# Fitting a helical minibinder to FliJ

The target is FliJ, a flagellar protein from Halorhodospira. The site considered here is a largely helical surface where aliphatic and aromatic side chains lie among charged and polar ones.

Target sequence: MSKGAERLRPVERLTDQRKEQAASQLARAEGELRQGEARLEEILEMRQEYRRQLNQDGAIEAARLRDYNAFLTRLDEAIVQQRQQIAQLQRRVTQLHKEWLRRWGEHRTIEKVVERRAEAEQAEAERRERQKSDEVARMLYHAVQRGDLPGKGG

Starting binder, 66 residues: LKELFRRILRRARKSDPGFRVILAAAAAFIKAMIAYLSSSGSPESRREAEEYRELFEELEEILEEE

Predicted structure:
């Protein structure tokens, strides 16, 4: 019976729950990062399409050039803002990955302690059972030698 | 160009914060384009101005949803 190992089971479950909570937080942050990266790619594609259409129109009237450049400037501002948000999300993912690793290590440490105690307690229980079996066999052997019981081999 | 602005409109309807700056810039650009095309007087320019007015009305609907 694993008395020491069983006293640690509630701690093992708690560290498992904390590990799973950290994994969930990390997964959400990774999803937000991927969404932000996809958004940046879309804005860059829009900027490239905008520039292509302006080049295909050929001669741009001087009166219109200011309006075209103003819109391009606003696209560039959106790109800068999105890159800054991605950098913030990357830092948060890095932070949460470190937190997950810490929780994983805490849980793994408790798992090892529980495993060692359960193995030690089972080994001791097996030793006691062998001692009981040997003692019973010895008692039967002496009873046969005295003639109190018949021998089975024969 | 008009297809690019329709794409911007679709993204803005998803309430994407990254497109708010682009939405405001698109509205200013379209307003300037309507004024320019309306002053030209040609039938081609009037047709094009009307297409930009349709885009501008869609932009105003999104801006009013704030």
């Amino acid at each position: 019976m694993s008395k020491g190992a069983e006293r640690l089971r509630p701690v093992e479950r708690l560290t498992d729950q904390r590990k799973e909570q950290a994994a969930s937080q990390l997964a959400r942050a990774e999803g937000e990062l991927r969404q932000g990266e996809a958004r940046l790619e879309e804005i860059l594609e829009m900027r490239q399409e905008y520039r292509r259409q302006l080049n295909q129109d050929g001669a741009i009237e001087a009166a219109r050039l200011r309006d075209y450049n103003a819109f391009l400037t606003r696209l560039d501002e959106a790109i800068v803002q999105q890159r800054q948000q991605i950098a913030q999300l990357q830092r948060r993912v890095t932070q949460l990955h470190k937190e997950w690793l810490r929780r994983w290590g805490e849980h793994r440490t408790i798992e090892k302690v529980v495993e060692r105690r359960a193995e030690a307690e089972q080994a001791e229980a097996e030793r006691r059972e062998r001692q009981k079996s040997d003692e019973v066999a010895r008692m039967l052997y002496h009873a046969v030698q005295r003639g109190d019981l018949p021998g089975k081999g024969g | 160009l008009k297809e690019l602005f329709r794409r911007i409109l679709r993204r803005a309807r998803k309430s994407d914060p990254g497109f708010r700056v682009i939405l405001a810039a698109a509205a200013a650009f379209i307003k300037a384009m309507i004024a320019y095309l309306s002053s030209s007087g040609s039938p081609e320019s009037r047709r094009e101005a009307e297409e930009y007015r349709e885009l501008f009305e869609e932009l105003e609907e999104i801006l009013e949803e704030e």

All structures and binding effects here are computed rather than measured, and may be mistaken. Each step edits the baseline, meaning the best design so far. The first baseline is the starting binder, which cannot be placed reliably on the target.

## Step 1: F5E + A25F

In the model, F5E + A25F renders the binder less sticky toward the target. The first helix trades an aromatic ring for a negative charge, while the second gains a ring in place of a methyl group. Neither design has a dependable bound position, so contacts cannot explain the decline. The baseline stays.

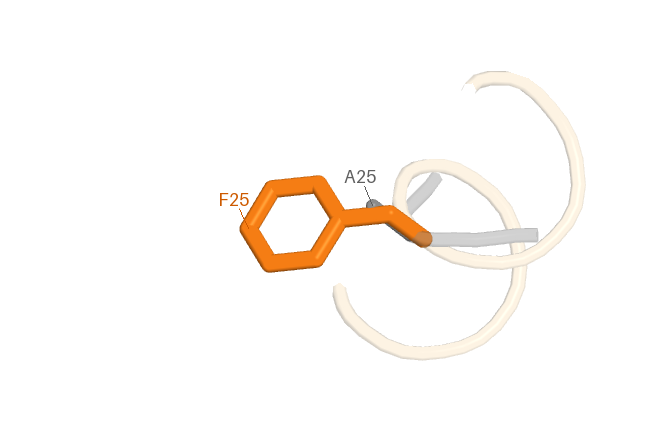
A25F, with the old binder laid onto the new pose and no target residue near enough to draw; close-ups show old side chains in gray, new ones in orange and target residues in blue. The close-ups each come from a single predicted structure, whose polar contacts are dashed; the text follows the consensus of the predictions, so the two can differ.

## Step 2: R11K + A26F

With R11K + A26F applied, binding is predicted to be reduced. Lysine keeps the positive charge in the first helix but offers fewer hydrogen-bond donors, and phenylalanine adds bulk to the second. With the interface still undefined, the cause is unclear, and both edits are dropped.

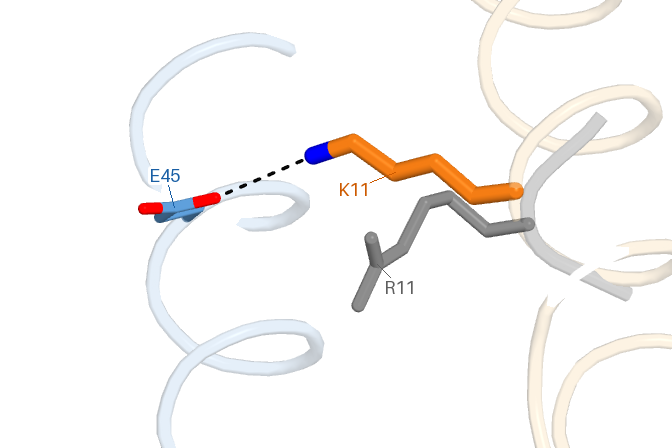
R11K beside target E45, with the old binder laid onto the new pose.

## Step 3: D16S + A25I

The computed affinity of D16S + A25I, set against the baseline, comes out behind. The loop after the first helix loses a negative charge, and binder position 25 grows again. A second setback with a larger residue there hints at limited room, though no reliable pose supports that reading. Neither edit is kept.

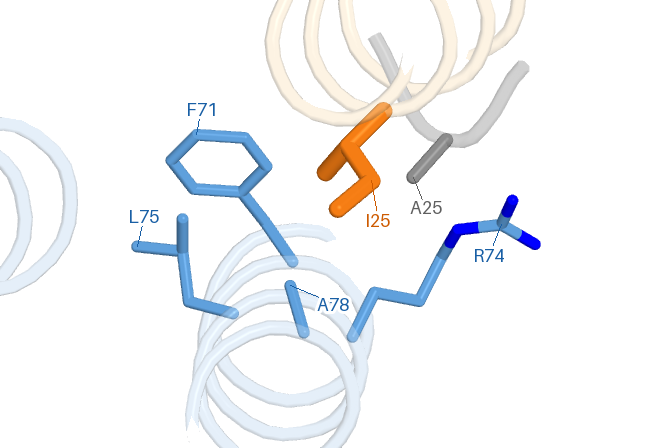
A25I with target F71, R74, L75 and A78.

## Step 4: L4H + D16E

L4H + D16E is expected to make the binder less sticky. Histidine puts a polar ring in place of a hydrophobic side chain in the first helix, and glutamate lengthens the loop's acid. The placement remains too uncertain to assign a cause, and the baseline stands.

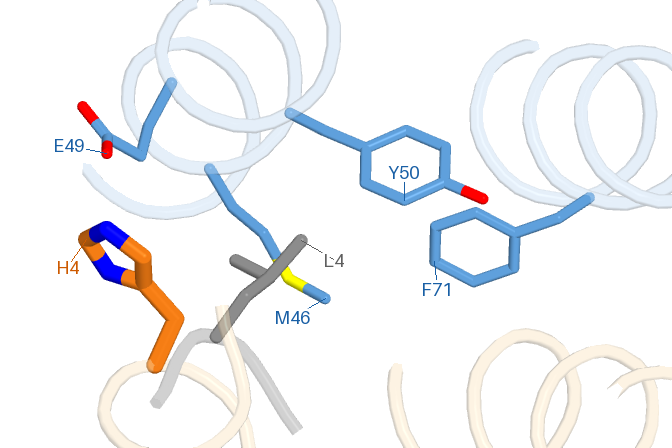
L4H with target M46, E49, Y50 and F71.

## Step 5: V21Q + F29Y

With V21Q + F29Y applied, predicted binding is roughly maintained. Both edits make the second helix more polar, although tyrosine preserves the aromatic ring. A tie between designs without a settled pose says little about what either position tolerates, and the pair is not adopted.

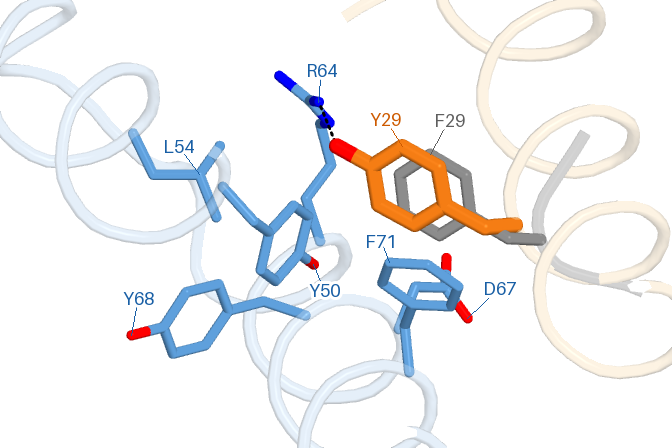
F29Y amid target Y50, L54, R64, D67, Y68 and F71.

## Step 6: R7L + A32W

The modelled affinity of R7L + A32W falls behind the baseline's. The first helix loses a positive charge and the second gains a large indole ring. This extra hydrophobic surface produces no well-defined interface, and the edits are discarded.

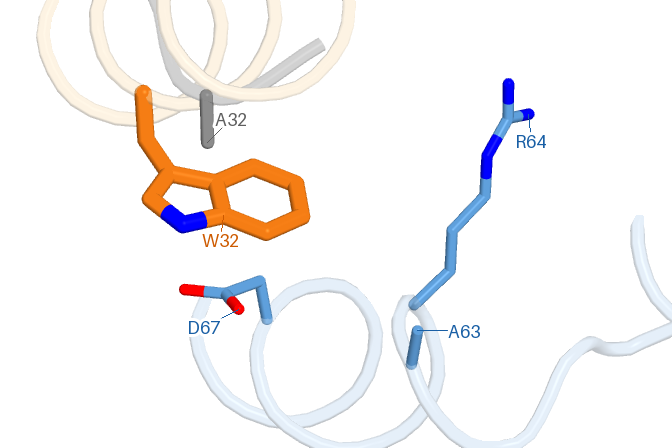
A32W near target A63, R64 and D67.

## Step 7: L4M + F29M

By prediction, L4M + F29M leaves the binder less sticky. Flexible methionines replace a branched side chain in the first helix and a ring in the second. Losing those firmer shapes may matter, but there are no trustworthy contacts to check. The starting binder remains the baseline.

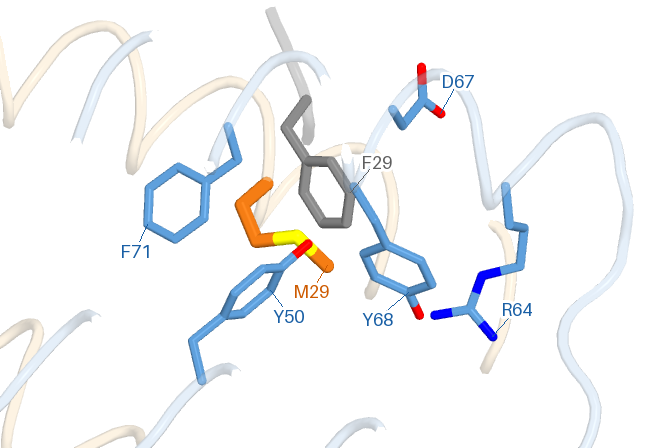
F29M with target Y50, R64, D67, Y68 and F71.

## Step 8: L1M + A28D

With L1M + A28D applied, binding is predicted to be greatly enhanced, and the binder now takes a definite position. At its amino terminus, M1 rests against target Y50 and L54 and forms a backbone hydrogen bond with target Q53. In the second helix, D28 makes a salt bridge with target R74, which alanine could not do.

Methionine can mould itself to aromatic and aliphatic neighbours, while a charge pair can favor one alignment of the helices. Either could help settle the pose, and their contributions cannot be separated. Both edits enter the baseline.

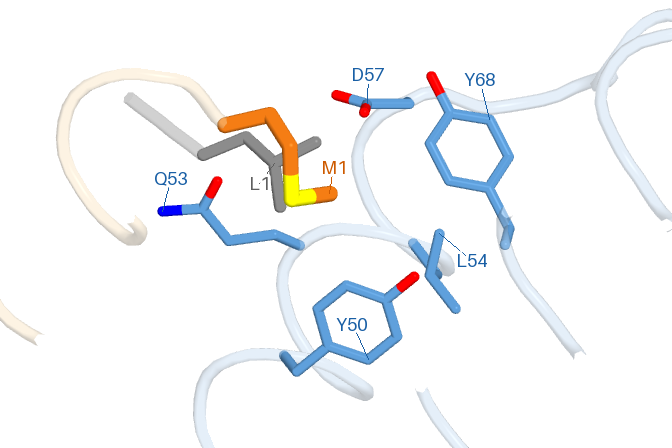
L1M with target Y50, Q53, L54, D57 and Y68.

## Step 9: D16E + F29A

The predicted affinity of D16E + F29A comes out far behind the new baseline's. Before the edits, binder D16 lies against target R39, and binder F29 packs against target D67, Y68 and F71. Afterward there is no reliable pose. Removing the ring probably empties an aromatic patch, though the longer acid may also fit poorly. The pair is rejected.

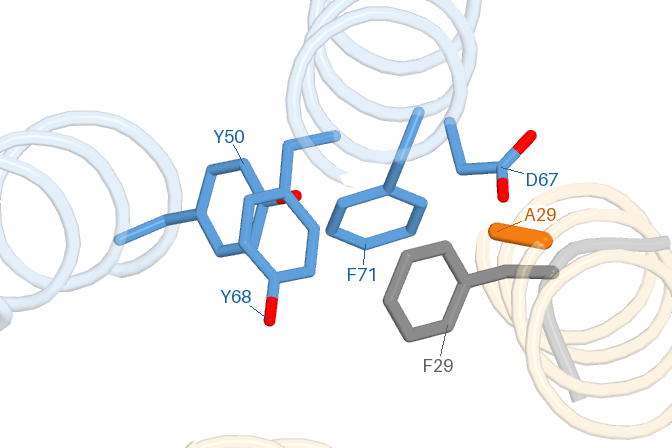
F29A with target Y50, D67, Y68 and F71.

## Step 10: R13F + F19V

In the model, R13F + F19V renders the binder much less sticky. R13, in the binder's loop, has no lasting target contact, whereas F19 in its second helix covers target I43 and M46. The variant loses its defined placement. Valine may be too short to span that hydrophobic surface, and a new ring in the loop does not compensate. The baseline holds.

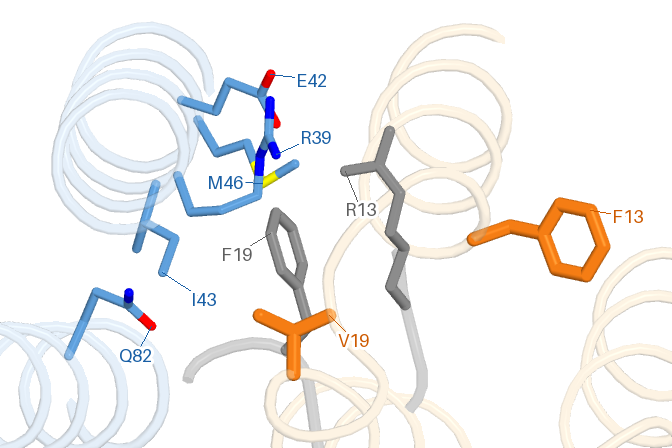
R13F + F19V laid onto the earlier design's pose, with target R39, E42, I43, M46 and Q82.

## Step 11: M33L + L55I

With M33L + L55I applied, binding is expected to be sharply reduced. In the second helix, M33 touches target D67, while its branched replacement meets target R64 instead. Position 55, in the third helix, has no steady target contact in either form.

Elsewhere, binder R7 loses its salbridge with target E49, and binder R11 gains contact with target E42. These distant changes suggest a shifted interface, but do not clearly explain so large a loss. Neither edit is retained.

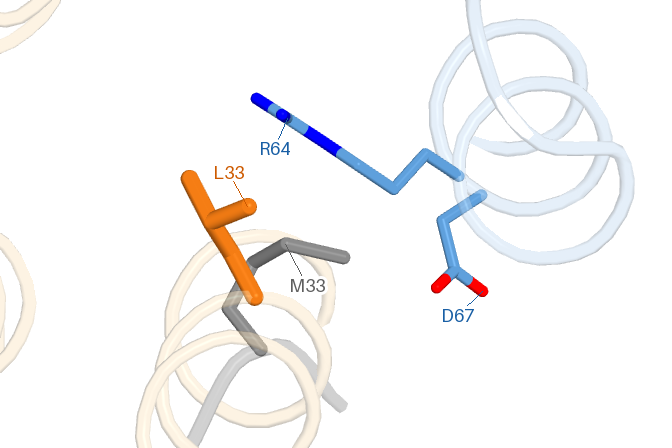
M33L beside target R64 and D67.

## Step 12: I8E + R11Y

The computed affinity of I8E + R11Y trails the baseline's by a wide margin. Both original residues reach from the first helix to target M46, and I8 also meets target F71. The variant cannot be placed with confidence. Burying glutamate against these nonpolar side chains would be costly, which makes I8E a plausible cause, although tyrosine may contribute. Both edits are dropped.

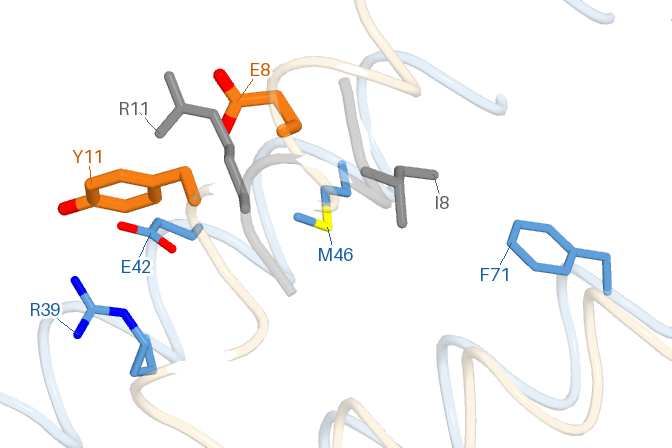
I8E + R11Y laid onto the earlier design's pose, with target R39, E42, M46 and F71.

## Step 13: R7K + G18A

R7K + G18A is predicted to make the binder stickier. Near the start of the second helix, G18 has a backbone hydrogen bond to target Q82, whereas A18 packs against that residue. In the first helix, K7 gives up the salt bridge that R7 makes with target E49, while binder R13 gains one with target E42.

Alanine offers a small packing surface and favors a helix more than glycine does. Together with the new charge pair, that may outweigh the lost interactions. Both edits are carried forward.

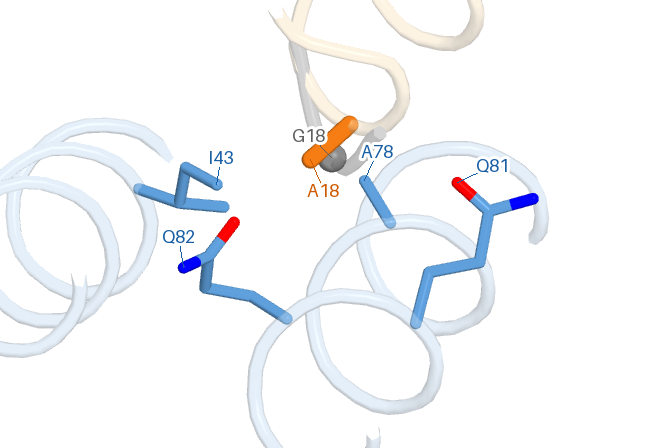
G18A with target I43, A78, Q81 and Q82.

## Step 14: D16W + A25Q

With D16W + A25Q applied, modelled binding is greatly reduced. In the baseline, binder D16 touches target R39 and forms a salt bridge with it, and binder A25 sits against target F71 and R74. The variant has no dependable pose. Tryptophan cannot supply the charge pair, and glutamine may crowd a close approach, in keeping with steps 1 and 3. The baseline is unchanged.

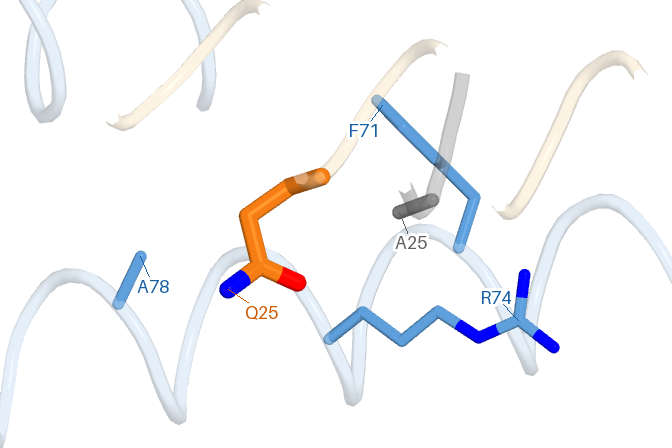
A25Q with target F71, R74 and A78.

## Step 15: A18I + I22S

The expected affinity of A18I + I22S comes out far behind. Beforehand, binder A18 touches target Q82, and I22, a helical turn away, nestles among target I43, L75 and A78. With the edits, the placement becomes uncertain. Small, polar serine probably leaves this hydrophobic patch unfilled, and isoleucine may be too bulky at position 18. The pair is set aside.

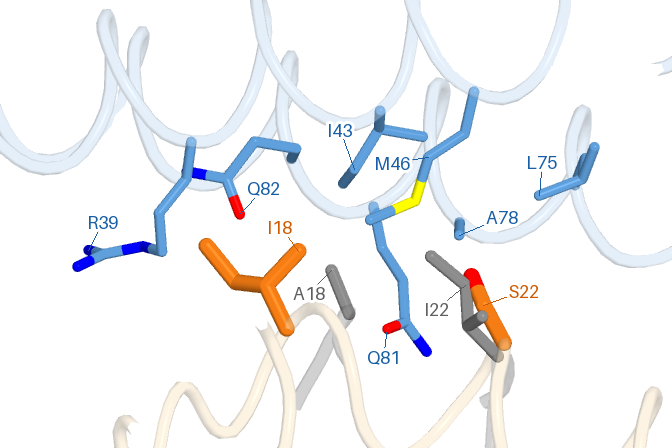
A18I + I22S laid onto the earlier design's pose, with target residues including I43, L75, A78 and Q82.

## Step 16: A32Q + M33Y

By prediction, A32Q + M33Y renders the binder far less sticky. In the second helix, A32 has a backbone hydrogen bond to target R64, while Q32 packs against target D67 instead. Binder M33 only grazes target R64 and Y68 in this baseline, and Y33 leans on target R64.

Farther away, binder I8 loses target F71, binder V21 loses target A78, and the salt bridge from binder R13 to target E42 breaks. Binder R11 and F19 now touch that glutamate. Added bulk at one end of the helix may be displacing the rest of the interface. The edits are not kept.

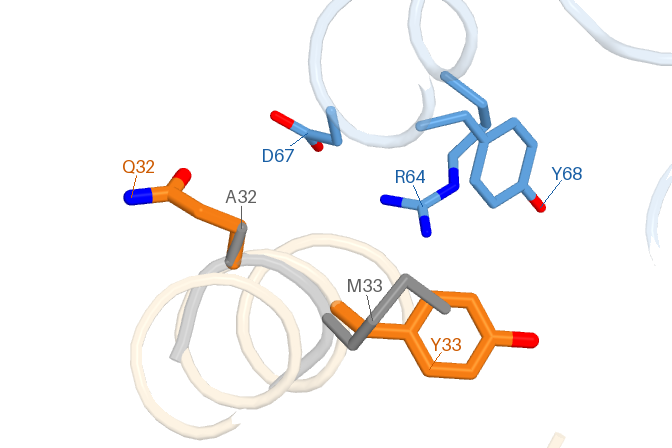
A32Q + M33Y with target R64, D67 and Y68.

## Step 17: V21I + A25G

With V21I + A25G applied, binding is predicted to be enhanced. Binder V21 reaches only target A78, but the longer I21 also meets target R74, E77 and Q81, whose side-chain carbons offer packing surface. A turn along the helix, G25 merely brushes target F71 and R74, where alanine rests against them.

New contacts also join binder P17 to target Q81, binder I22 to target F71, and binder A32 to target D67. Removing the methyl group may let the helix settle closer, though isoleucine could account for the gain alone. Both edits are kept.

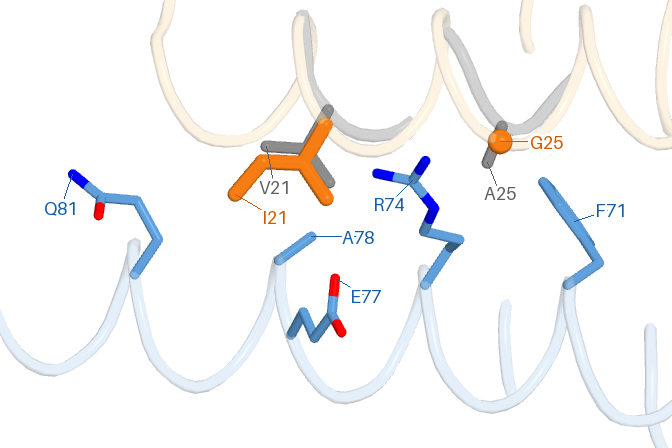
V21I + A25G with target F71, R74, E77, A78 and Q81.

## The resulting design

The best design overall is L1M + R7K + G18A + V21I + A25G + A28D. It is predicted to bind far better than the starting binder, and its interface is modelled with confidence.

Final sequence: MKELFRKILRRARKSDPAFRIILAGAADFIKAMIAYLSSSGSPESRREAEEYRELFEELEEILEEE

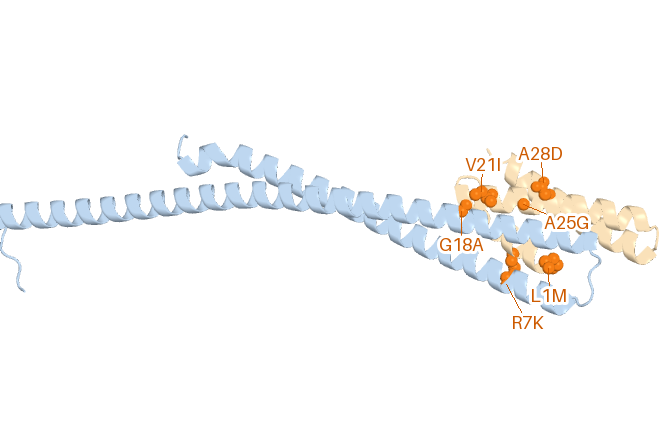
The whole final complex, with the target pale blue, the binder pale orange and side chains that differ from the start as orange spheres.

## What this target wants from a binder

The predictions favor a hydrophobic face built from the binder's first two helices. Its centre takes aliphatic I8 and I22 and aromatic F19 and F29, which together cover target I43, M46, Y68, F71, L75 and A78. Binder M1, L4, F5 and I21 extend the packing. Around this face, the favored acids D16 and D28 pair with target R39 and R74 respectively, and binder Y36 hydrogen-bonds to target E61.

The predictions also favor small residues at binder positions 18, 25 and 32, and flexible methionine at 33. Because every edit comes with a partner, these individual preferences remain inferences. On that evidence, the binder changes to avoid are a charge at 8, loss of aspartate at 16, loss of the rings at 19 and 29, a small polar residue at 22, and bulky side chains at 18, 25 or 32.